Engineer: A phenylalanine sits in a loop at the binding site of this target, a CopC domain-containing protein from Deinococcaceae. The binder is an 86-residue minibinder.

Target sequence: MRKILTLLTATLLSFALAHAELEKASPAEGAKIPAPRQVVLSFTEGVQVRFSTFKVYRVGDSGDRLKVNGLAGQLVTKVLDLKNDAASRADLGLVARTGTHDEVTLRLRSKLQPGAYVVMWKALSDDSHPVTGYYVFDVH

Starting binder: DEEAQREYRRQRLRKLAAIGGGPVTLDLAILDRLNLIERYYRAKARLAELRRSNDIDAERIRLYVEFLEVEIAESFEDVLEAYAAQ

This is the structural model for those sequences.
């Protein structure tokens, strides 16, 4: 009885503080669209944006989805924690750079080449566990 | 957005106020400070863990801990001012 109650209490506390997971995105994952002006990401929890990382990079030419997603994952590993990479980025950074937001907006450069683009993040919520994720969209 | 954060806090306060009476505003202010303190100690524990594993995120969490320290200090002053205004 004591161990069951303790386990249940610990489980309930875990649900009270949850990781920020991506709920919705514009452009959506896998979208094939003209060059957008921004990326909007909606998270399941409030994101501490000042202590989070958000980036967009060009992966390369559009192509086979499995191959492009693999290349995108390799790129994320290489650049997600990279500092001083503004010149290499397709984004211009966050619109709101401080505070807690469940919706995050990145401005994009106005002259995006056609190709595959990766949206990547390391998002910090109040539970102090950053969550890493990424997805790809195509610009034609 | 700062306004969205303030609105969230107001909604939480209204929910708690619907449960109780009397000096509910002070009780809710204290509860908010206890929540900040809990987040602070949780972040400190995470920082210690990340430092032991030499995790690249240790610096990120250190900065978050420092931010929470300031938030706690400023929030305590707000409560004292509310008491003095009574």
């Amino acid at each position: 009885m004591r161990k069951i109650l303790t386990l249940l209490t610990a489980t309930l506390l875990s649900f009270a503080l949850a990781h920020a997971e991506l709920e919705k995105a514009s452009p959506a994952e896998g979208a094939k669209i003209p060059a957008p002006r921004q990326v909007v990401l909606s998270f399941t929890e409030g994101v501490q944006v000042r202590f989070s990382t958000f980036k967009v990079y060009r992966v390369g030419d559009s192509g086979d989805r499995l191959k492009v997603n693999g290349l995108a994952g390799q790129l994320v590993t290489k650049v997600l924690d990279l500092k001083n990479d503004a010149a290499s980025r397709a984004d211009l950074g966050l619109v709101a750079r401080t505070g807690t937001h469940d919706e995050v907006t990145l401005r994009l450069r106005s002259k995006l080449q056609p190709g595959a683009y990766v949206v990547m993040w390391k998002a910090l919520s109040d539970d102090s566990h950053p969550v890493t994720g990424y997805y790809v969209f195509d610009v034609h | 957005d700062e306004e969205a954060q303030r609105e969230y806090r107001r909604q939480r306060l209204r929910k708690l106020a619907a449960i109780g009476g009397g000096p509910v505003t002070l009780d809710l202010a204290i509860l908010d400070r206890l929540n900040l303190i809990e987040r602070y100690y949780r972040a400190k524990a995470r920082l210690a863990e990340l430092r032991r594993s030499n995790d690249i995120d240790a610096e990120r969490i250190r900065l978050y801990v420092e931010f929470l320290e300031v938030e706690i200090a400023e929030s305590f002053e707000d409560v004292l001012e509310a008491y003095a205004a009574q």

Analyst: That is the target's Phe51, which meets the binder's third helix. Every structure and binding effect here is computed, not measured.

Engineer: The first trial puts glutamine in place of the binder's Ile61, which rests against target Leu124 from helix 3. Is that positive, negative or null for affinity?

Analyst: Strongly negative, by prediction. No reliable pose emerges. A polar amide is probably a poor partner for leucine.

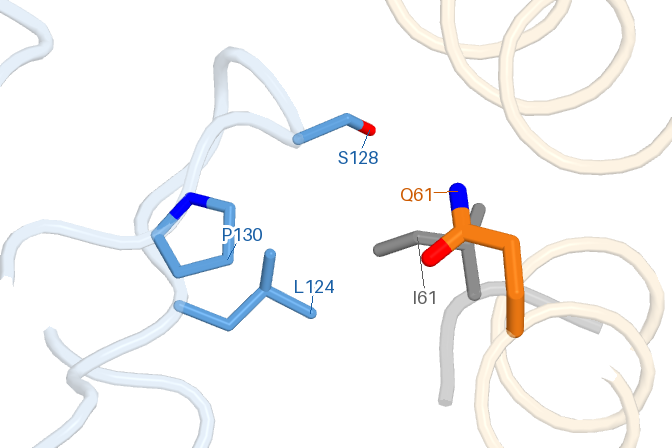
Glutamine in place of Ile61 near target Leu124, Ser128 and Pro130, with the old side chain gray, the new one orange and target residues blue. Throughout, dashed lines are the polar contacts of just the one model drawn; some don't hold up in repeat predictions, and the text doesn't count them.

Engineer: Next come serine in place of Tyr64 and leucine in place of Phe67, both in helix 3. Both rings touch target Phe51, and Tyr64 also meets Gln48 and Leu124. How does binding change?

Analyst: Predicted binding erodes sharply, again without a trustworthy pose. Losing two rings plausibly uncovers the target's hydrophobic patch, but the blame can't be divided.

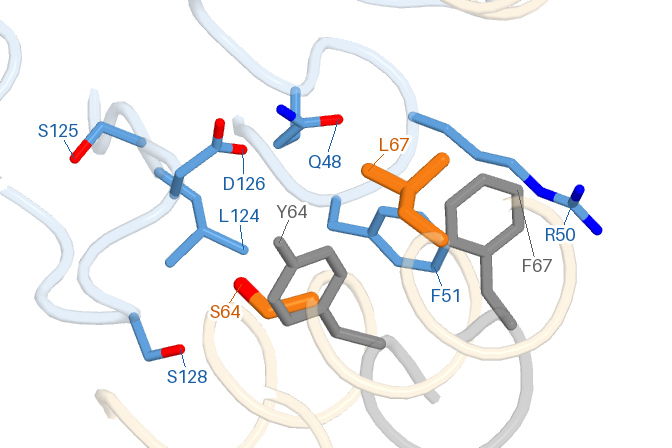
Serine in place of Tyr64 and leucine in place of Phe67, laid onto the earlier pose near target Gln48, Phe51 and Leu124.

Engineer: With only tryptophan in place of Tyr64, against those same three target residues, how would the binder fare?

Analyst: Far better, the predictions say, so this becomes the best design so far. Trp64 keeps all three contacts and adds a hydrogen bond to target Ser128, while the binder's Gln11 gains hydrogen bonds to target Thr100. The larger indole probably covers the patch while reaching a polar partner.

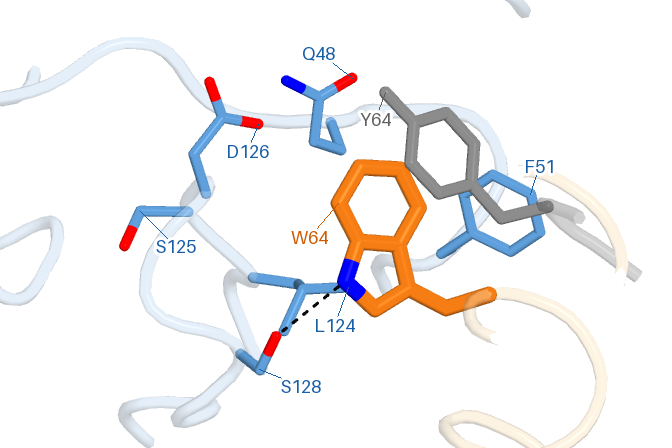
Tryptophan in place of Tyr64 near target Gln48, Phe51, Leu124 and Ser128.

Engineer: Arg60, in helix 3, hydrogen-bonds to target Thr53 and the Phe51 backbone, and lies against Lys122. Does glutamate in place of Arg60 improve complementarity?

Analyst: No, modelled binding worsens greatly. Glu60 hardly reaches those residues. It could in principle pair with Lys122, but it is shorter, cannot donate those hydrogen bonds, and may be repelled by target Asp81.

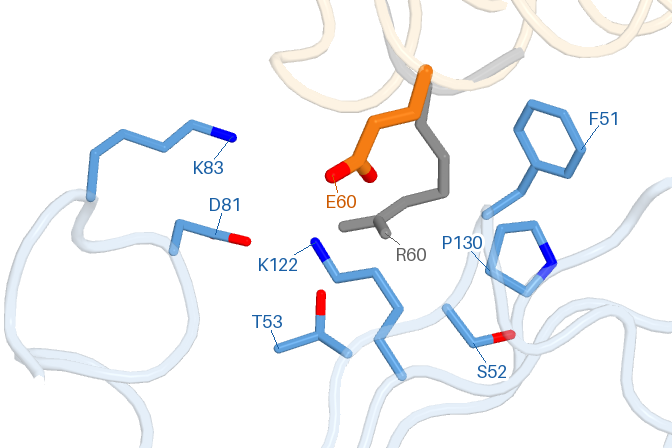
Glutamate in place of Arg60 near target Phe51, Thr53, Asp81 and Lys122.

Engineer: Are lysine in place of Arg39 and valine in place of Ala58 tolerated together? Arg39, in helix 2, forms a salt bridge with target Asp126; Ala58, in helix 3, has no steady contact.

Analyst: Yes, and predicted affinity even improves, so both carry forward. Lys39 keeps the bridge, Val58 makes no steady contact, and the binder's Ala4 gains a contact with target Thr98. Neither mutation can be credited alone.

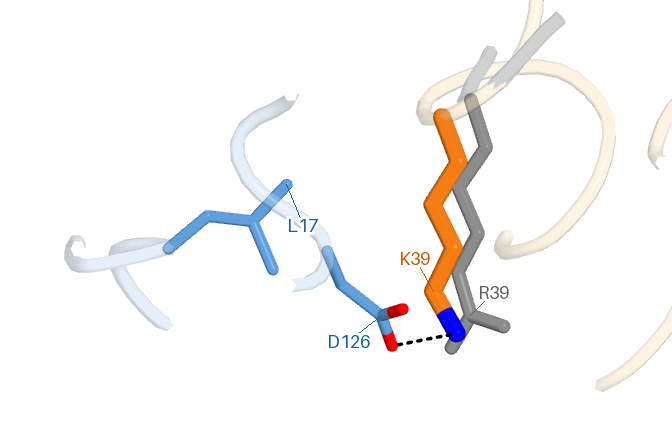
Lysine in place of Arg39 near target Leu17 and Asp126.

Engineer: Rate serine in place of Gln11 with glutamine in place of Phe67. Gln11, in helix 1, touches target Gly99 and hydrogen-bonds to Thr100; Phe67 lies on Phe51.

Analyst: Heavily negative, most likely. Gln67 still meets Phe51, but Ser11 loses its hold and the pose shifts. The binder's Asp1 also loses a salt bridge to target Arg50. Serine's short reach, glutamine's polarity or both could be responsible.

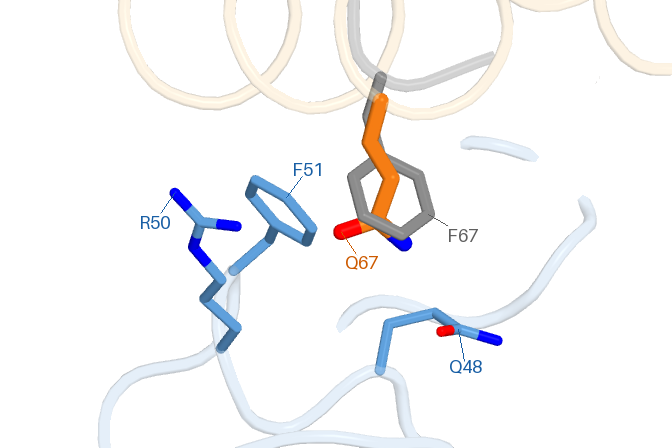
Glutamine in place of Phe67 near target Gln48, Arg50 and Phe51.

Engineer: What does alanine in place of Lys39, the partner of target Asp126, do to binding?

Analyst: It severely erodes computed binding. Ala39 only grazes Asp126 and Ser128, the pose moves, and several contacts near the binder's N-terminus go. Arginine and lysine both form the bridge, so a long, positive side chain seems to be what counts.

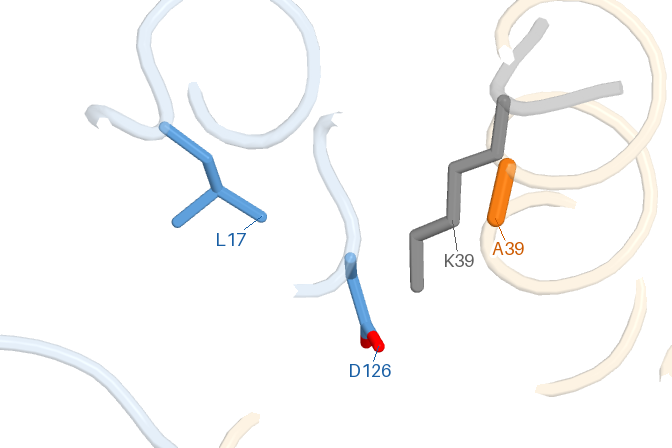
Alanine in place of Lys39 near target Leu17 and Asp126.

Engineer: Suppose the binder carries histidine in place of Arg46 and leucine in place of Phe67. Arg46, in helix 2, touches target Ser128 and hydrogen-bonds to His129; Phe67 contacts Phe51. How would it compare?

Analyst: Likely far worse than the best design so far. His46 hydrogen-bonds to His129 and the Ser128 backbone, and Leu67 still meets Phe51. Helix 1, however, trades its contacts for others around target Gly99 and Thr100. That rearrangement may be costly, but either mutation could cause it.

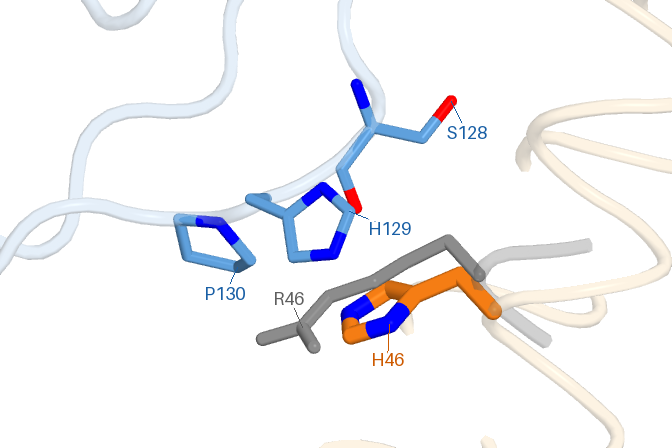
Histidine in place of Arg46 near target Ser128, His129 and Pro130.

Engineer: Arg42, in helix 2, has no steady target contact in the best design so far. Does tyrosine in place of Arg42 improve the fit?

Analyst: No, predicted binding is much worse, with no dependable pose. The contacts don't explain it, though Arg42 touches target Leu17 and Asp127 in the starting design, so its charge or flexibility may matter.

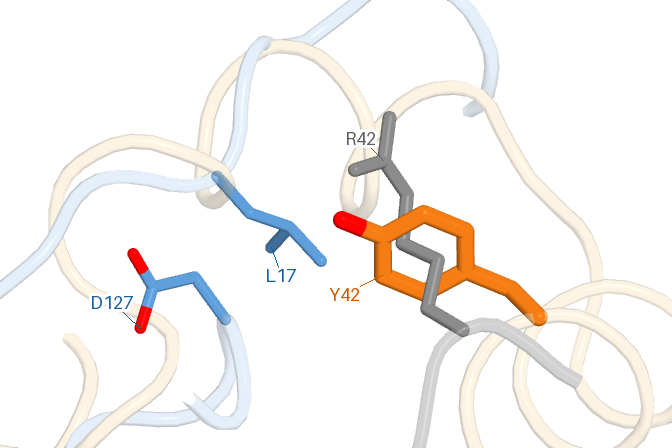
Tyrosine in place of Arg42, laid onto the earlier pose near target Leu17 and Asp127.

Engineer: Is tyrosine in place of Trp64 tolerated? The tryptophan now touches target Gln48, Phe51, Leu124 and Asp126, and hydrogen-bonds to Ser128.

Analyst: No, much of the predicted affinity is lost. Tyr64 keeps the first three contacts but misses Asp126 and Ser128, and helix 1 rearranges its contacts. This mirrors the earlier swap and supports the value of the indole's reach.

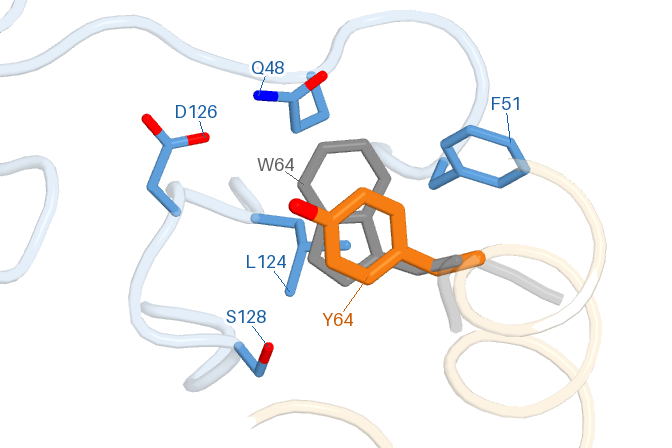
Tyrosine in place of Trp64 near target Phe51, Leu124, Asp126 and Ser128.

Engineer: How do you rate tyrosine in place of Ile61, which now sits against target Leu124 and Pro130?

Analyst: Very negative, by prediction. Tyr61 touches both, but the binder's Arg46 loses contact with target Ser128, and Arg60 loses its salt bridge to Asp81. The ring may crowd its neighbors. Taken with the glutamine result, this suggests a spot suited to something compact and nonpolar.

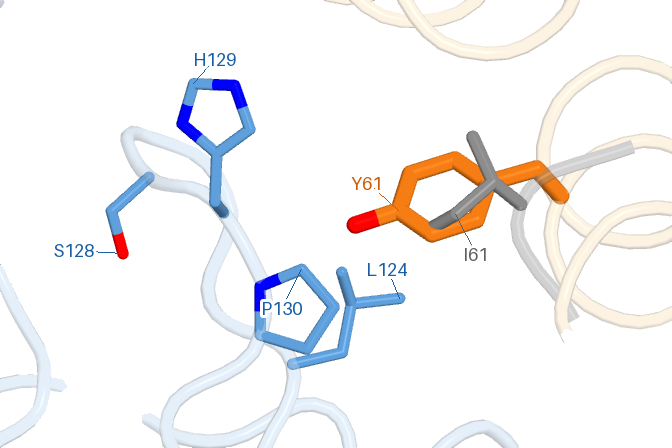
Tyrosine in place of Ile61 near target Leu124, Ser128 and Pro130.

Engineer: Phe67 leans on target Phe51. What is the effect of valine in place of Phe67, on its own?

Analyst: Modelled binding falls steeply. Val67 still touches Phe51, but the pose shifts and the binder's Gln11 lets go of target Thr100. A small, branched side chain probably cannot replace ring-to-ring packing. The earlier mutations at 67 may have contributed to their trials' losses too.

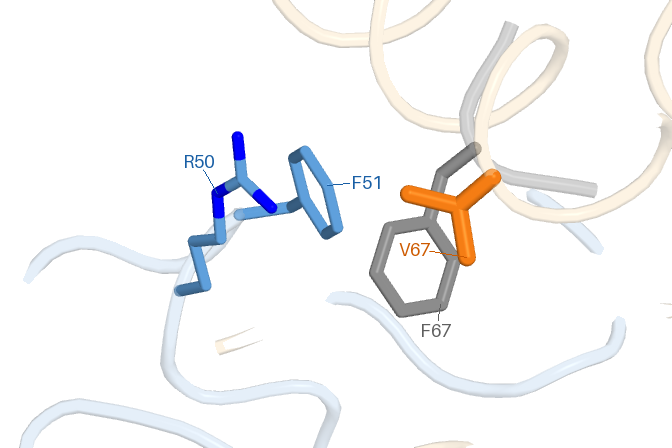
Valine in place of Phe67 near target Arg50 and Phe51.

Engineer: How would the binder fare with asparagine in place of Asp57? This helix 3 residue forms a salt bridge with target Lys122, close to the like-charged Asp81.

Analyst: Likely worse than the best design so far. Asn57 hydrogen-bonds to Lys122, but the charge pairing is gone. That attraction apparently outweighs any repulsion from Asp81.

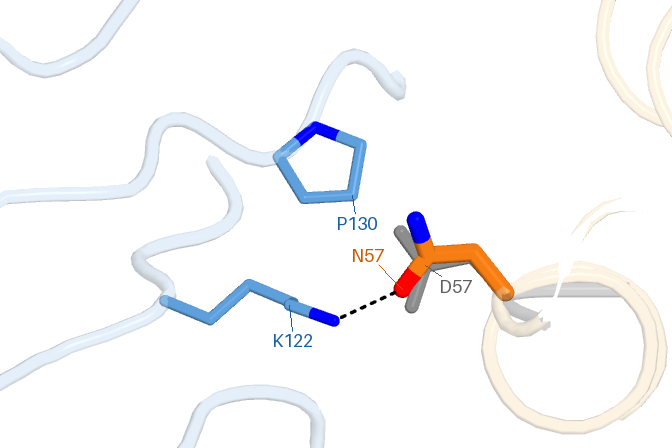
Asparagine in place of Asp57 near target Lys122 and Pro130.

Engineer: Ala4, in helix 1, nestles against target Arg50 and Thr98. Does isoleucine in place of Ala4 improve complementarity?

Analyst: No, predicted binding worsens. Ile4 touches the same pair, so the contacts give no clear reason. Extra hydrophobic bulk may simply suit these polar neighbors poorly.

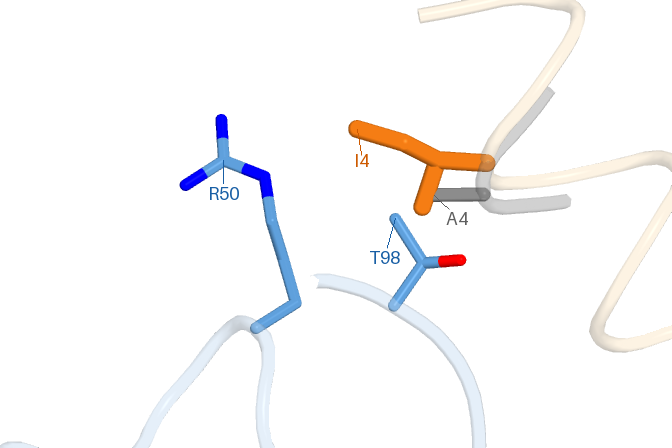
Isoleucine in place of Ala4 near target Arg50 and Thr98.

Engineer: Is tyrosine in place of Arg46 tolerated, given the arginine's contact with target Ser128 and hydrogen bond to His129?

Analyst: No, some computed affinity is lost. Tyr46 touches both and adds Pro130, but lacks the hydrogen bond, and the binder's Gln11 loses packing against target Thr100. Added packing seems not to replace arginine's polar tip. Histidine keeps the bond in its trial, but its accompanying mutation clouds the comparison.

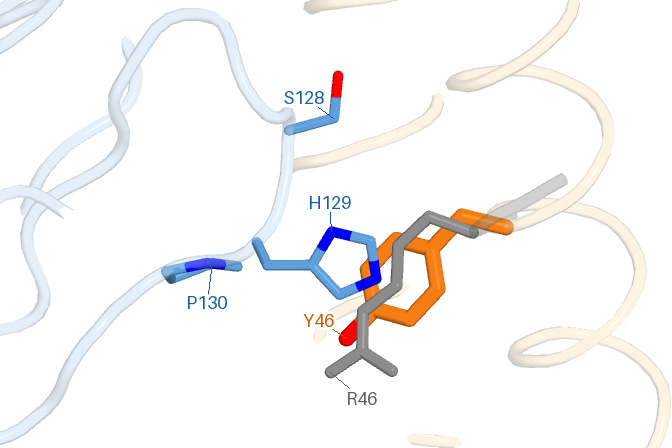
Tyrosine in place of Arg46 near target Ser128, His129 and Pro130.

Engineer: Rate asparagine in place of Glu74, a helix 3 residue with no steady target contact.

Analyst: Positive, most likely, and it carries forward. Asn74 has no steady contact either, so the interface doesn't explain the gain. Removing a negative charge might help indirectly.

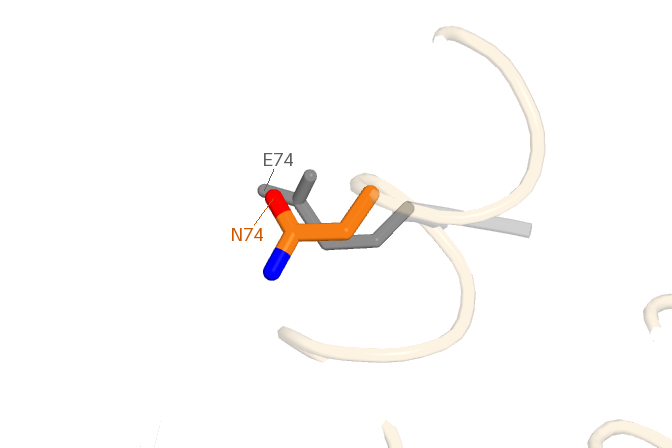
Asparagine in place of Glu74, with no target residue close enough to draw.

Engineer: Which design is best overall?

Analyst: That one, with Lys39, Val58, Trp64 and Asn74. It is predicted to bind far better than the starting design, with a confidently modelled interface.

Final binder: DEEAQREYRRQRLRKLAAIGGGPVTLDLAILDRLNLIEKYYRAKARLAELRRSNDIDVERIRLWVEFLEVEIANSFEDVLEAYAAQ

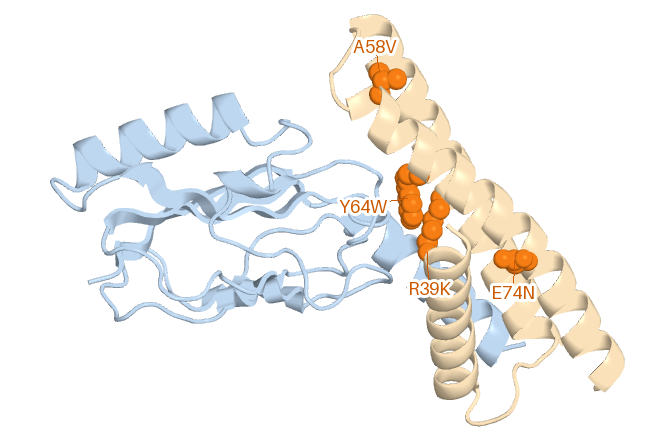
The whole final complex, with the target pale blue, the binder pale orange and side chains that differ from the start as orange spheres.

Engineer: What does this target want from a binder?

Analyst: The predictions favor large rings on helix 3 against target Phe51: Phe67, and Trp64, which also covers Leu124 and hydrogen-bonds to Ser128. Beside them, position 61 suits a compact hydrophobic residue such as isoleucine.

Around that core they favor matched polar partners: binder Arg60 for target Thr53, Asp81 and the Phe51 backbone, Asp57 for Lys122, a long positive residue at 39 for Asp126, and Arg46 beside Ser128 and His129. On helix 1, a small Ala4 fits against target Arg50 and Thr98, and Gln11 hydrogen-bonds to Thr100, though its contribution is never isolated.

They disfavor shrinking the rings, removing or reversing the paired charges, a polar residue at 61, and added bulk at 4 or 61. Tyrosine at 42 or 46 is also predicted to weaken binding.